The target is PilA, the major pilin and Tfp pilus assembly protein from Bacteroidota.

Target sequence: MKRLNILFLIILFMTACQSGDTEQLVTIGNKYSISLPSFLVKASTTLNEDASLQYLHTWKEFYVIVIDESKSEMQKALEDNNLTETYSNDIKGYSDLLLKGFEQSVSISQKSEIKDTLVNNMPARILTINGTAEGINAFYSIAFIQGKERYYQVMAWTLSSKEYEYKDRMNRIMYSFKEL

Starting minibinder sequence: MEVRMYEAPFPFPYVYQPNDKVINKELTDDEIEALLRELAEKTSDPEVRAELERLASERGLKVRFRKRKKDGKNILLIIIRADDGVYVVLVTF

Predicted starting complex, target first:
């Protein structure tokens, strides 16, 4: 009796949680897939000119982009800017260079430790940033991911006031990234 | 030369890329106006021209530059903070 009631409650709890958290799989050409909250829609206008993926929800203030580029493009960028002795052409050099540029554009109030990890067996560097950009207090979740021949920058962001509401969903987005 | 333009979301994603070069140059209101009117003259898109001319008539704009080289061409990104939003102008030459 008690064990059956507890198991029934656990099953109900798990199904209720799953039913409130629907996702959609988005596939970009033959390059990658990513799972996004189903409430996001493909942007009808440009969020970032260089993004291969742009999804948003305007009134929720939830935005996602993916930028991808080849390791040879990274090498050429390092050479063209005389940076080959400062940054390595690997996930650490890629992320360090891009974070340097991010820090020049956003007034950072908090930055998490960088988590060196694997996303679907790919080396990745993941962090969060709270900062002010153009007078708006924002929360950013960022993953830099190394594929076979390409680097990926996955960025999700929202208002700082919505950090705790969306932080876990943004983390799930990062770990759902899969190179095809 | 091609000139394209879009209004950026808030918060703006200030995404840096490996081939970007940040140009630290502060412009006066008069220099910003001259820049925007020149770009308006060079674009073939009448909607882009109208927005550039509108912005050119404003004061207190903040402008930032990023430059890339890609496929033998230069791409200049001009990031414009206005009272009503952030605009990104891409100039390819």
């Amino acid at each position: 009796m008690k064990r059956l009631n507890i198991l029934f409650l656990i099953i109900l709890f798990m199904t209720a949680c799953q039913s409130g958290d629907t996702e959609q799989l988005v596939t970009i050409g033959n390059k990658y897939s990513i799972s996004l909250p189903s409430f996001l829609v493909k942007a009808s206008t440009t969020l970032n000119e260089d993004a291969s993926l742009q999804y948003l929800h305007t009134w929720k203030e939830f935005y996602v982009i993916v930028i991808d580029e080849s390791k040879s493009e990274m090498q050429k960028a390092l050479e063209d800017n005389n940076l080959t002795e400062t940054y390595s052409n690997d996930i650490k050099g890629y992320s360090d260079l891009l974070l340097k540029g991010f820090e020049q554009s956003v007034s950072i109030s908090q930055k998490s430790e960088i988590k060196d990890t694997l996303v679907n067996n790919m080396p990745a560097r993941i962090l969060t940033i709270n900062g002010t950009a153009e007078g708006i207090n924002a929360f950013y979740s960022i993953a830099f991911i190394q594929g076979k021949e390409r680097y990926y920058q996955v960025m999700a962001w929202t208002l700082s006031s919505k950090e705790y509401e969306y932080k876990d969903r943004m983390n799930r987005i990062m770990y759902s990234f899969k190179e095809l | 030369m091609e000139v394209r333009m879009y209004e950026a979301p808030f918060p703006f994603p200030y995404v840096y890329q490996p081939n970007d070069k940040v140009i630290n140059k502060e412009l006066t209101d008069d220099e910003i106006e001259a820049l925007l009117r020149e770009l308006a003259e060079k674009t073939s898109d009448p909607e882009v021209r109208a927005e550039l001319e509108r912005l050119a008539s404003e004061r207190g704009l903040k402008v930032r530059f990023r430059k890339r080289k890609k496929d033998g061409k230069n791409i200049l990104l001009i990031i414009i903070r206005a009272d009503d939003g952030v605009y990104v102008v891409l100039v390819t030459f």

All structures and outcomes here are computed rather than measured, and reflect how a structure prediction rates each variant's interface.

## P9M, P13K and P18N

What happens when three prolines in a binder loop are replaced through P9M, P13K and P18N? The modelled interface deteriorates sharply, so the starting design remains the template, the best design so far on which each variant is built.

In the template, P9 rests against target L47 and Y63, P13 against target W157, and P18 among target E69, M74, Y94 and L98. The variant cannot be placed reliably on the target, so its contacts are unknown. Proline supplies both a nonpolar surface and a stiff backbone, and losing either could matter, but no single mutation can be blamed.

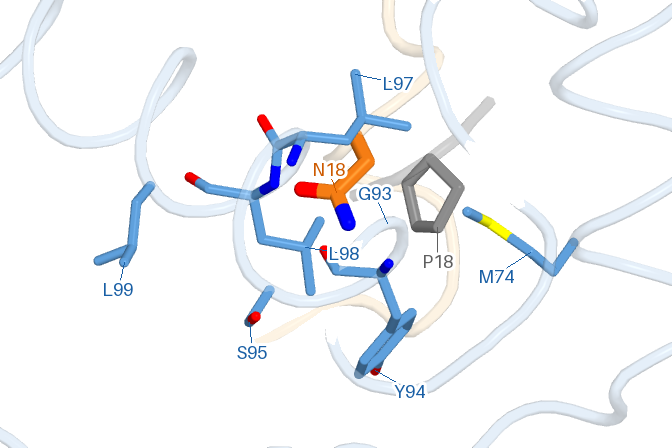
P18N near target M74, Y94 and L98, with the variant overlaid on the template's pose, the old side chain in gray, the new one in orange and target residues in blue. Only one of the repeated predictions is pictured each time, with dashes for its possible hydrogen bonds; the discussion ignores those that don't recur across predictions.

## Y16W, N19D and R66D

How does the binder fare with Y16W and N19D in the loop and R66D on its third strand? It comes out behind in the prediction, and the mutations are dropped.

All three original residues meet target helices: Y16 lies against L98 and G101, N19 touches A77, and R66 hydrogen bonds to S105. The variant has no dependable binding position. The larger ring or the shift toward negative charge may be responsible, but their effects cannot be separated.

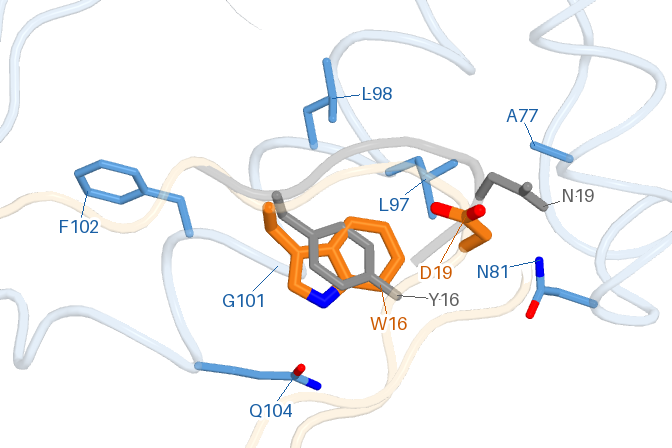
Y16W and N19D beside target A77, N81, L98 and G101.

## V15A, Y16F and Q17T

What do the adjacent loop mutations V15A, Y16F and Q17T do together? The modelled interface improves, and this variant becomes the template.

Binder A15 keeps valine's contact with target M155 but no longer reaches I67. F16 retains the packing on target L98 and G101, adds F102 and S105, and forms a backbone hydrogen bond to target Q153. T17 still touches target D50, without glutamine's hydrogen bond. Nearby, binder V22 meets target Q104, while binder D20 approaches the similarly charged target D50.

A purely nonpolar ring may settle better against the target helix, with smaller neighbours giving it room, though the gain belongs to the three mutations as a group.

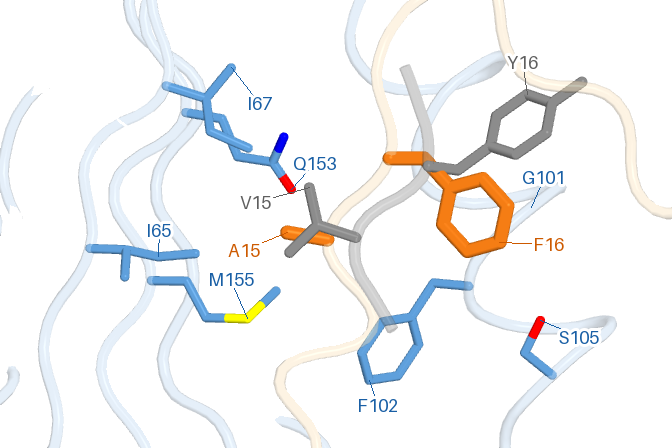
Y16F and V15A among target I67, F102, S105, Q153 and M155.

## P13I

How does a branched hydrophobic side chain serve in the loop, as in P13I? The variant comes out behind in the prediction, so P13 stays.

Where proline touches target W157, isoleucine also reaches F102, Y140 and M155. However, binder P11 loses its contact with target A138, and the backbone of binder F12 loses a hydrogen bond to target Y140. Proline probably holds the loop in a shape that serves its neighbours, and extra packing does not seem to repay that loss.

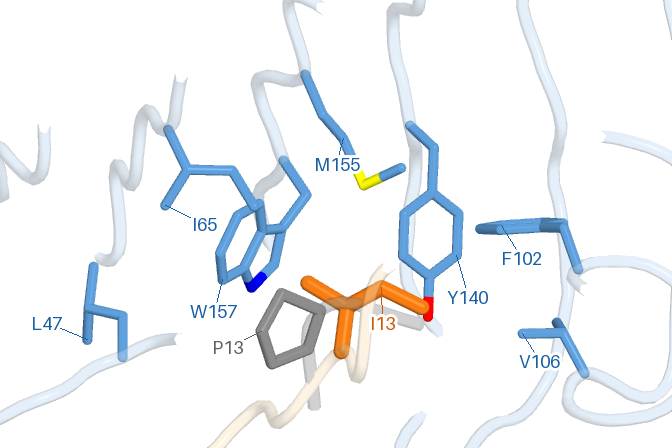
P13I with target F102, Y140, M155 and W157.

## A15T

What follows when A15T adds a hydroxyl and a methyl group to the loop residue facing target M155? The modelled interface deteriorates, and the template keeps alanine.

Threonine preserves the M155 contact, adds packing against target I65 and hydrogen bonds to target N48. Binder K70 also gains a salt bridge with target D50. Against this, the bond from binder F12 to target Y140 disappears, and binder F16 leaves target L98. The branched side chain may shift the loop enough to disturb more valuable contacts on either side.

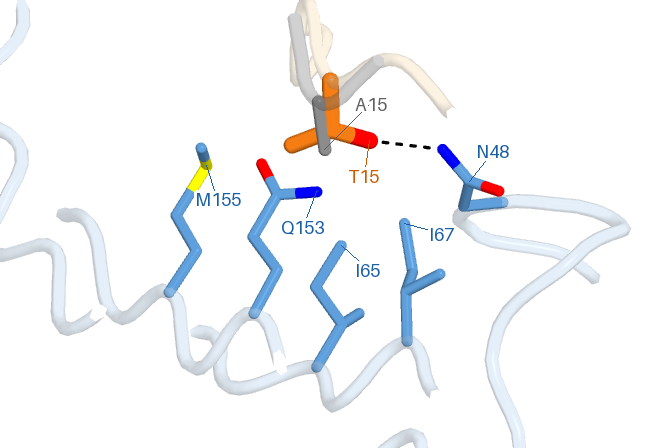
A15T near target N48, I65 and M155.

## P13A, A15F and F16Y

Suppose bulk is redistributed along the loop through P13A, A15F and F16Y: how does the design respond? It falls behind the template in the prediction and is set aside.

A13 touches target Y140 in place of W157. F15 extends beyond alanine's partner M155 to target I65, F102, Y140 and W157, and its backbone bonds to N48. Y16 hydrogen bonds to target S105 but gives up L98. Meanwhile binder Y14 loses target S105 and V106, and binder F12 again loses its bond to Y140. The large ring at position 15 may displace its neighbours, although this variant does not isolate it.

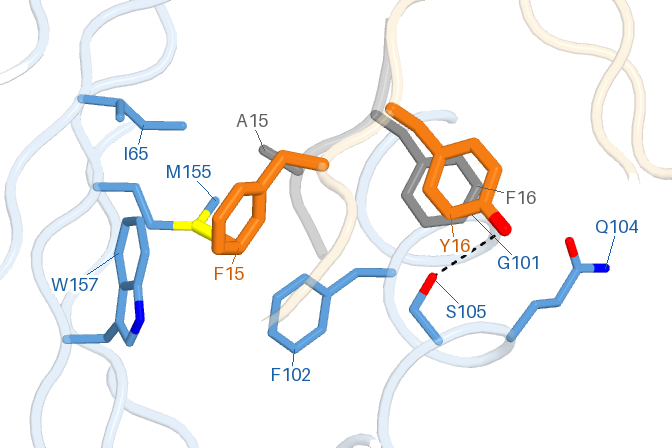
F16Y and A15F amid target I65, F102, S105, M155 and W157.

## P18A

What is the effect of removing the proline ring farther along the loop with P18A? The modelled interface is essentially unchanged, and the template retains P18.

Proline sits among target E69, M74, Y94 and L98. Alanine keeps M74 and forms a backbone hydrogen bond to E69, which binder T17 now touches too. Binder P11 and F16 lose target L159 and L98, respectively. The gains and losses appear to balance, suggesting that proline is not essential here.

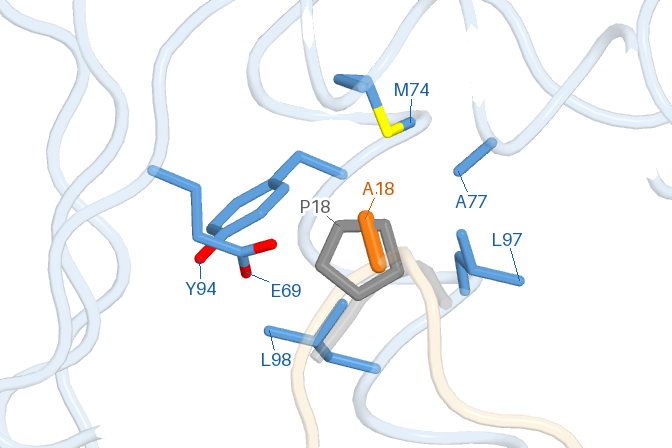
P18A beside target E69, M74, Y94 and L98.

## R4K, Y6F and F10K

Where do R4K and Y6F on the first strand, combined with F10K in the loop, leave the design? It comes out about level in the prediction, and none of them is carried forward.

K4 lacks arginine's salt bridge with target E49, and F6 keeps target T46 while losing E49. K10 gives up phenylalanine's packing on target E134 and I136 but makes a backbone hydrogen bond to Y63. Binder R81 also loses its bond to the backbone of target E134. New packing may compensate, since binder P11 gains target Y63 and T158, and binder F12 gains E134.

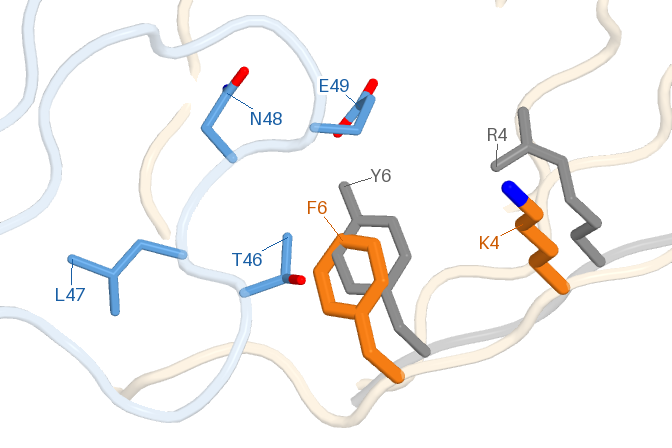
Y6F and R4K alongside target T46, L47, N48 and E49.

## K21V

Does exchanging a charged side chain for a nonpolar one on the second strand, through K21V, make a difference? The prediction shows no real change, so the template stands.

Lysine has no consistent partner on the target, and valine only grazes N81. Binder P11 gains target Y63, and target E49 trades its salt bridge with binder R4 for one with binder R68. Position 21 seems too peripheral for this exchange to count.

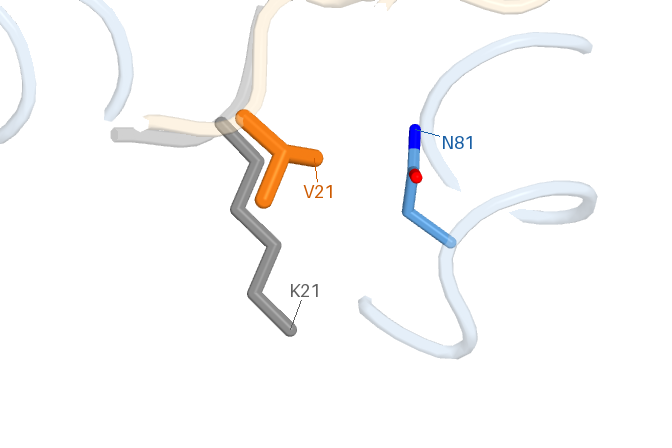
K21V next to target N81.

## Y14N

What happens when Y14N puts a small amide in place of an aromatic ring in the middle of the loop? The modelled interface improves greatly, and the variant becomes the new template.

Tyrosine lies against target F102, S105, V106, A133 and E134, and hydrogen bonds to E134. Asparagine keeps only F102 and V106 from that set but forms a hydrogen bond to target Y140. Further hydrogen bonds appear from binder Y6 to target E49 and from binder R64 to target S105. Binder P11 exchanges target I136 for Y63, and binder R4 loses its salt bridge.

A plausible reading is that the short amide fastens the loop to Y140, while removing the ring opens S105 to R64. A residue can touch less of the target and still fit better.

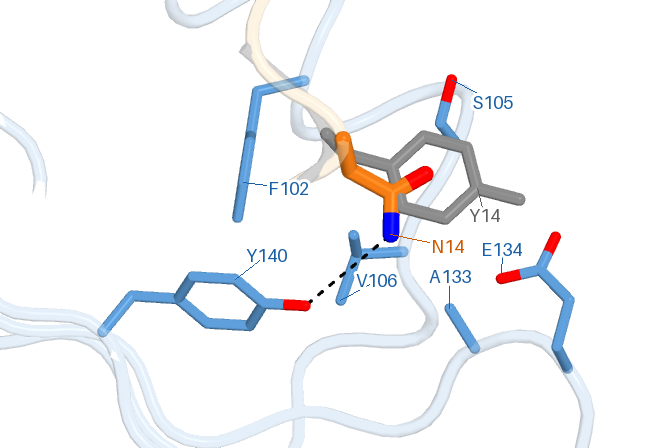
Y14N surrounded by target F102, S105, V106, E134 and Y140.

## N19G

How does the design respond when N19G removes a side chain at the end of the loop? The modelled interface holds about steady, and N19 stays in the template.

Asparagine and glycine both merely brush target A77 and N81, so there is probably little to lose. Binder R66 gains a hydrogen bond to target S105, with no evident net benefit.

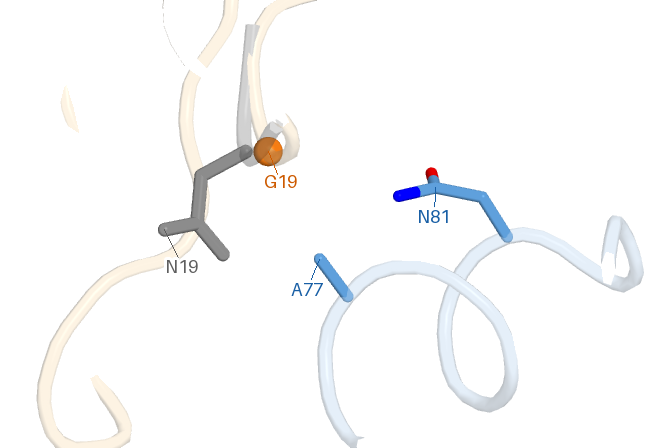
N19G near target A77 and N81.

## A15G

What does glycine do in the middle of the loop, as in A15G? This variant comes out far behind in the prediction and is not kept.

Glycine forms a backbone hydrogen bond to target N48 but lacks the methyl group that rests on target M155. The bonds from binder F12 to target Y140 and from binder Y6 to target E49 vanish. Binder R4 pairs with E49 again, and binder F10 replaces P11 against target L159. Lost packing and added flexibility probably both contribute. Since the threonine and phenylalanine variants also trail, the site appears to suit a side chain that is small but present.

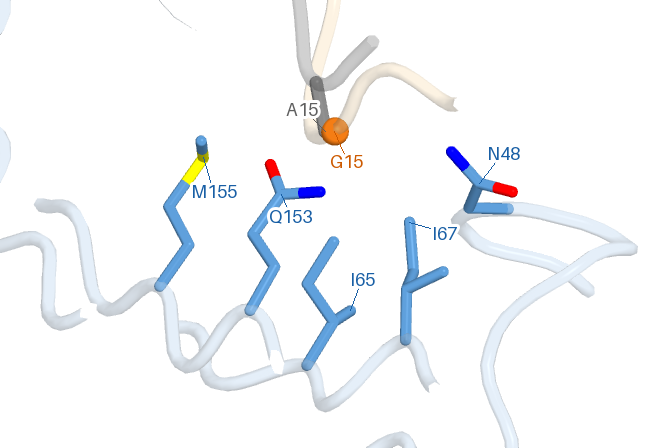
A15G with target N48, I65, I67 and M155.

## Y6L

What comes of Y6L, which places an aliphatic side chain on the first strand? The modelled interface deteriorates severely, and tyrosine remains.

Leucine still touches target T46 but cannot make tyrosine's hydrogen bond to target E49. Binder R68 loses its salt bridge to E49, and binder N14 loses its bond to target Y140. Renewed contacts from binder R4 to E49 and from binder P11 to target I136 do not make up for this.

The hydroxyl may not be the whole explanation. Y6F is tolerated alongside other mutations in the earlier template, which lacks that hydrogen bond, so the ring may matter too, or the bond may become important only once N14 is present.

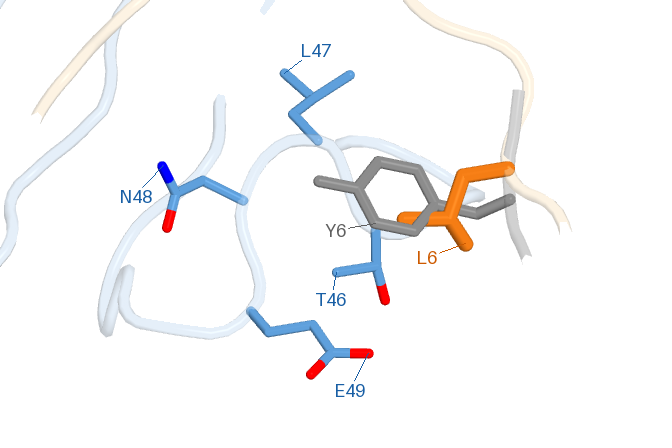
Y6L beside target T46 and E49.

## R68E

How does a charge reversal on the third strand, R68E, play out? The prediction puts it far behind the template, which keeps R68.

Arginine forms salt bridges with target E49 and D50. With glutamate, no trustworthy arrangement of the complex emerges, so new contacts cannot be read. The likely cause is that attraction to this acidic pair turns into repulsion.

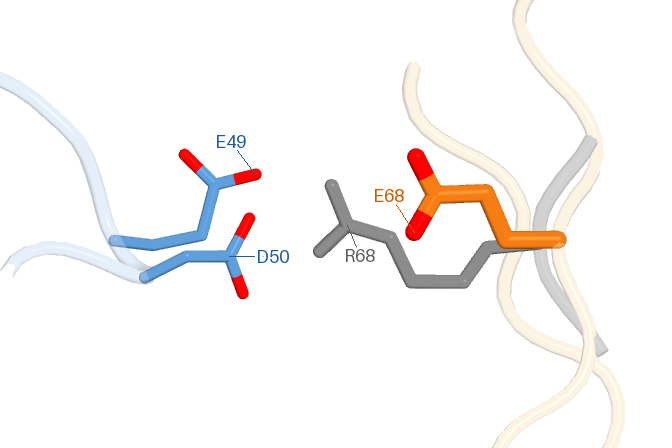
R68E near target E49 and D50, with the variant overlaid on the template's pose.

## N14M

What if N14M offers a flexible, nonpolar side chain to target F102 and V106? The modelled interface deteriorates by a wide margin, and N14 is retained.

Asparagine touches both residues and hydrogen bonds to target Y140, whereas methionine finds no lasting contact. Binder F12, Y6 and R64 also lose their hydrogen bonds to target Y140, E49 and S105, respectively. With both tyrosine and methionine far behind asparagine, the inference is that a compact polar group at this loop position organizes a wider network.

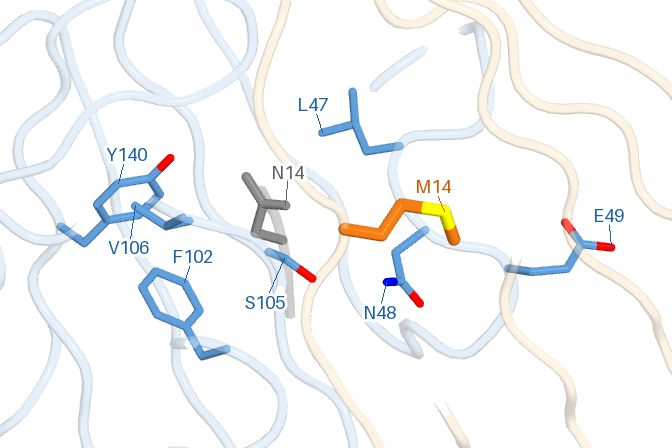
N14M with target F102, S105, V106 and Y140.

## The resulting design

The best design overall carries Y14N, V15A, Y16F and Q17T, and comes out far ahead of the starting design in the prediction, with a confidently modelled interface.

Final sequence: MEVRMYEAPFPFPNAFTPNDKVINKELTDDEIEALLRELAEKTSDPEVRAELERLASERGLKVRFRKRKKDGKNILLIIIRADDGVYVVLVTF

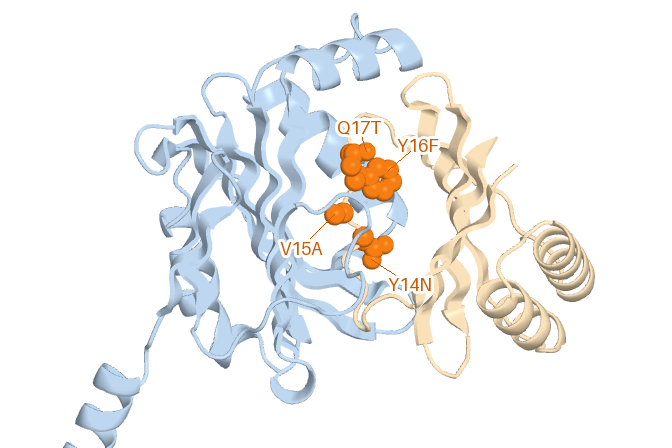
The whole final complex, with the target in pale blue, the binder in pale orange and the side chains that differ from the start as orange spheres.

Against PilA, the predictions favor a precisely shaped binder loop from positions 9 to 18. P9, F10, P11 and P13 supply nonpolar packing around target L47, Y63, I136 and W157. Position 14 does best with asparagine bonding to target Y140, and position 15 with alanine against target M155. Phenylalanine at 16 appears to suit target L98, G101 and F102, though its benefit is seen only together with A15 and T17. Outside the loop, the predictions favor tyrosine at 6 and positively charged arginine at 68, facing the target's acidic E49 and D50 patch.

Binder positions 18, 19 and 21 tolerate alanine, glycine and valine, respectively, and the combined mutations at 4, 6 and 10 are neutral in the template where they are tried. The predictions disfavor replacing P13, a long or bulky side chain at 14, glycine or added bulk at 15, leucine at 6 and negative charge at 68. They also disfavor extra packing gained at the expense of the hydrogen bond between the binder's F12 backbone and target Y140, since every variant seen to lose that bond comes out behind.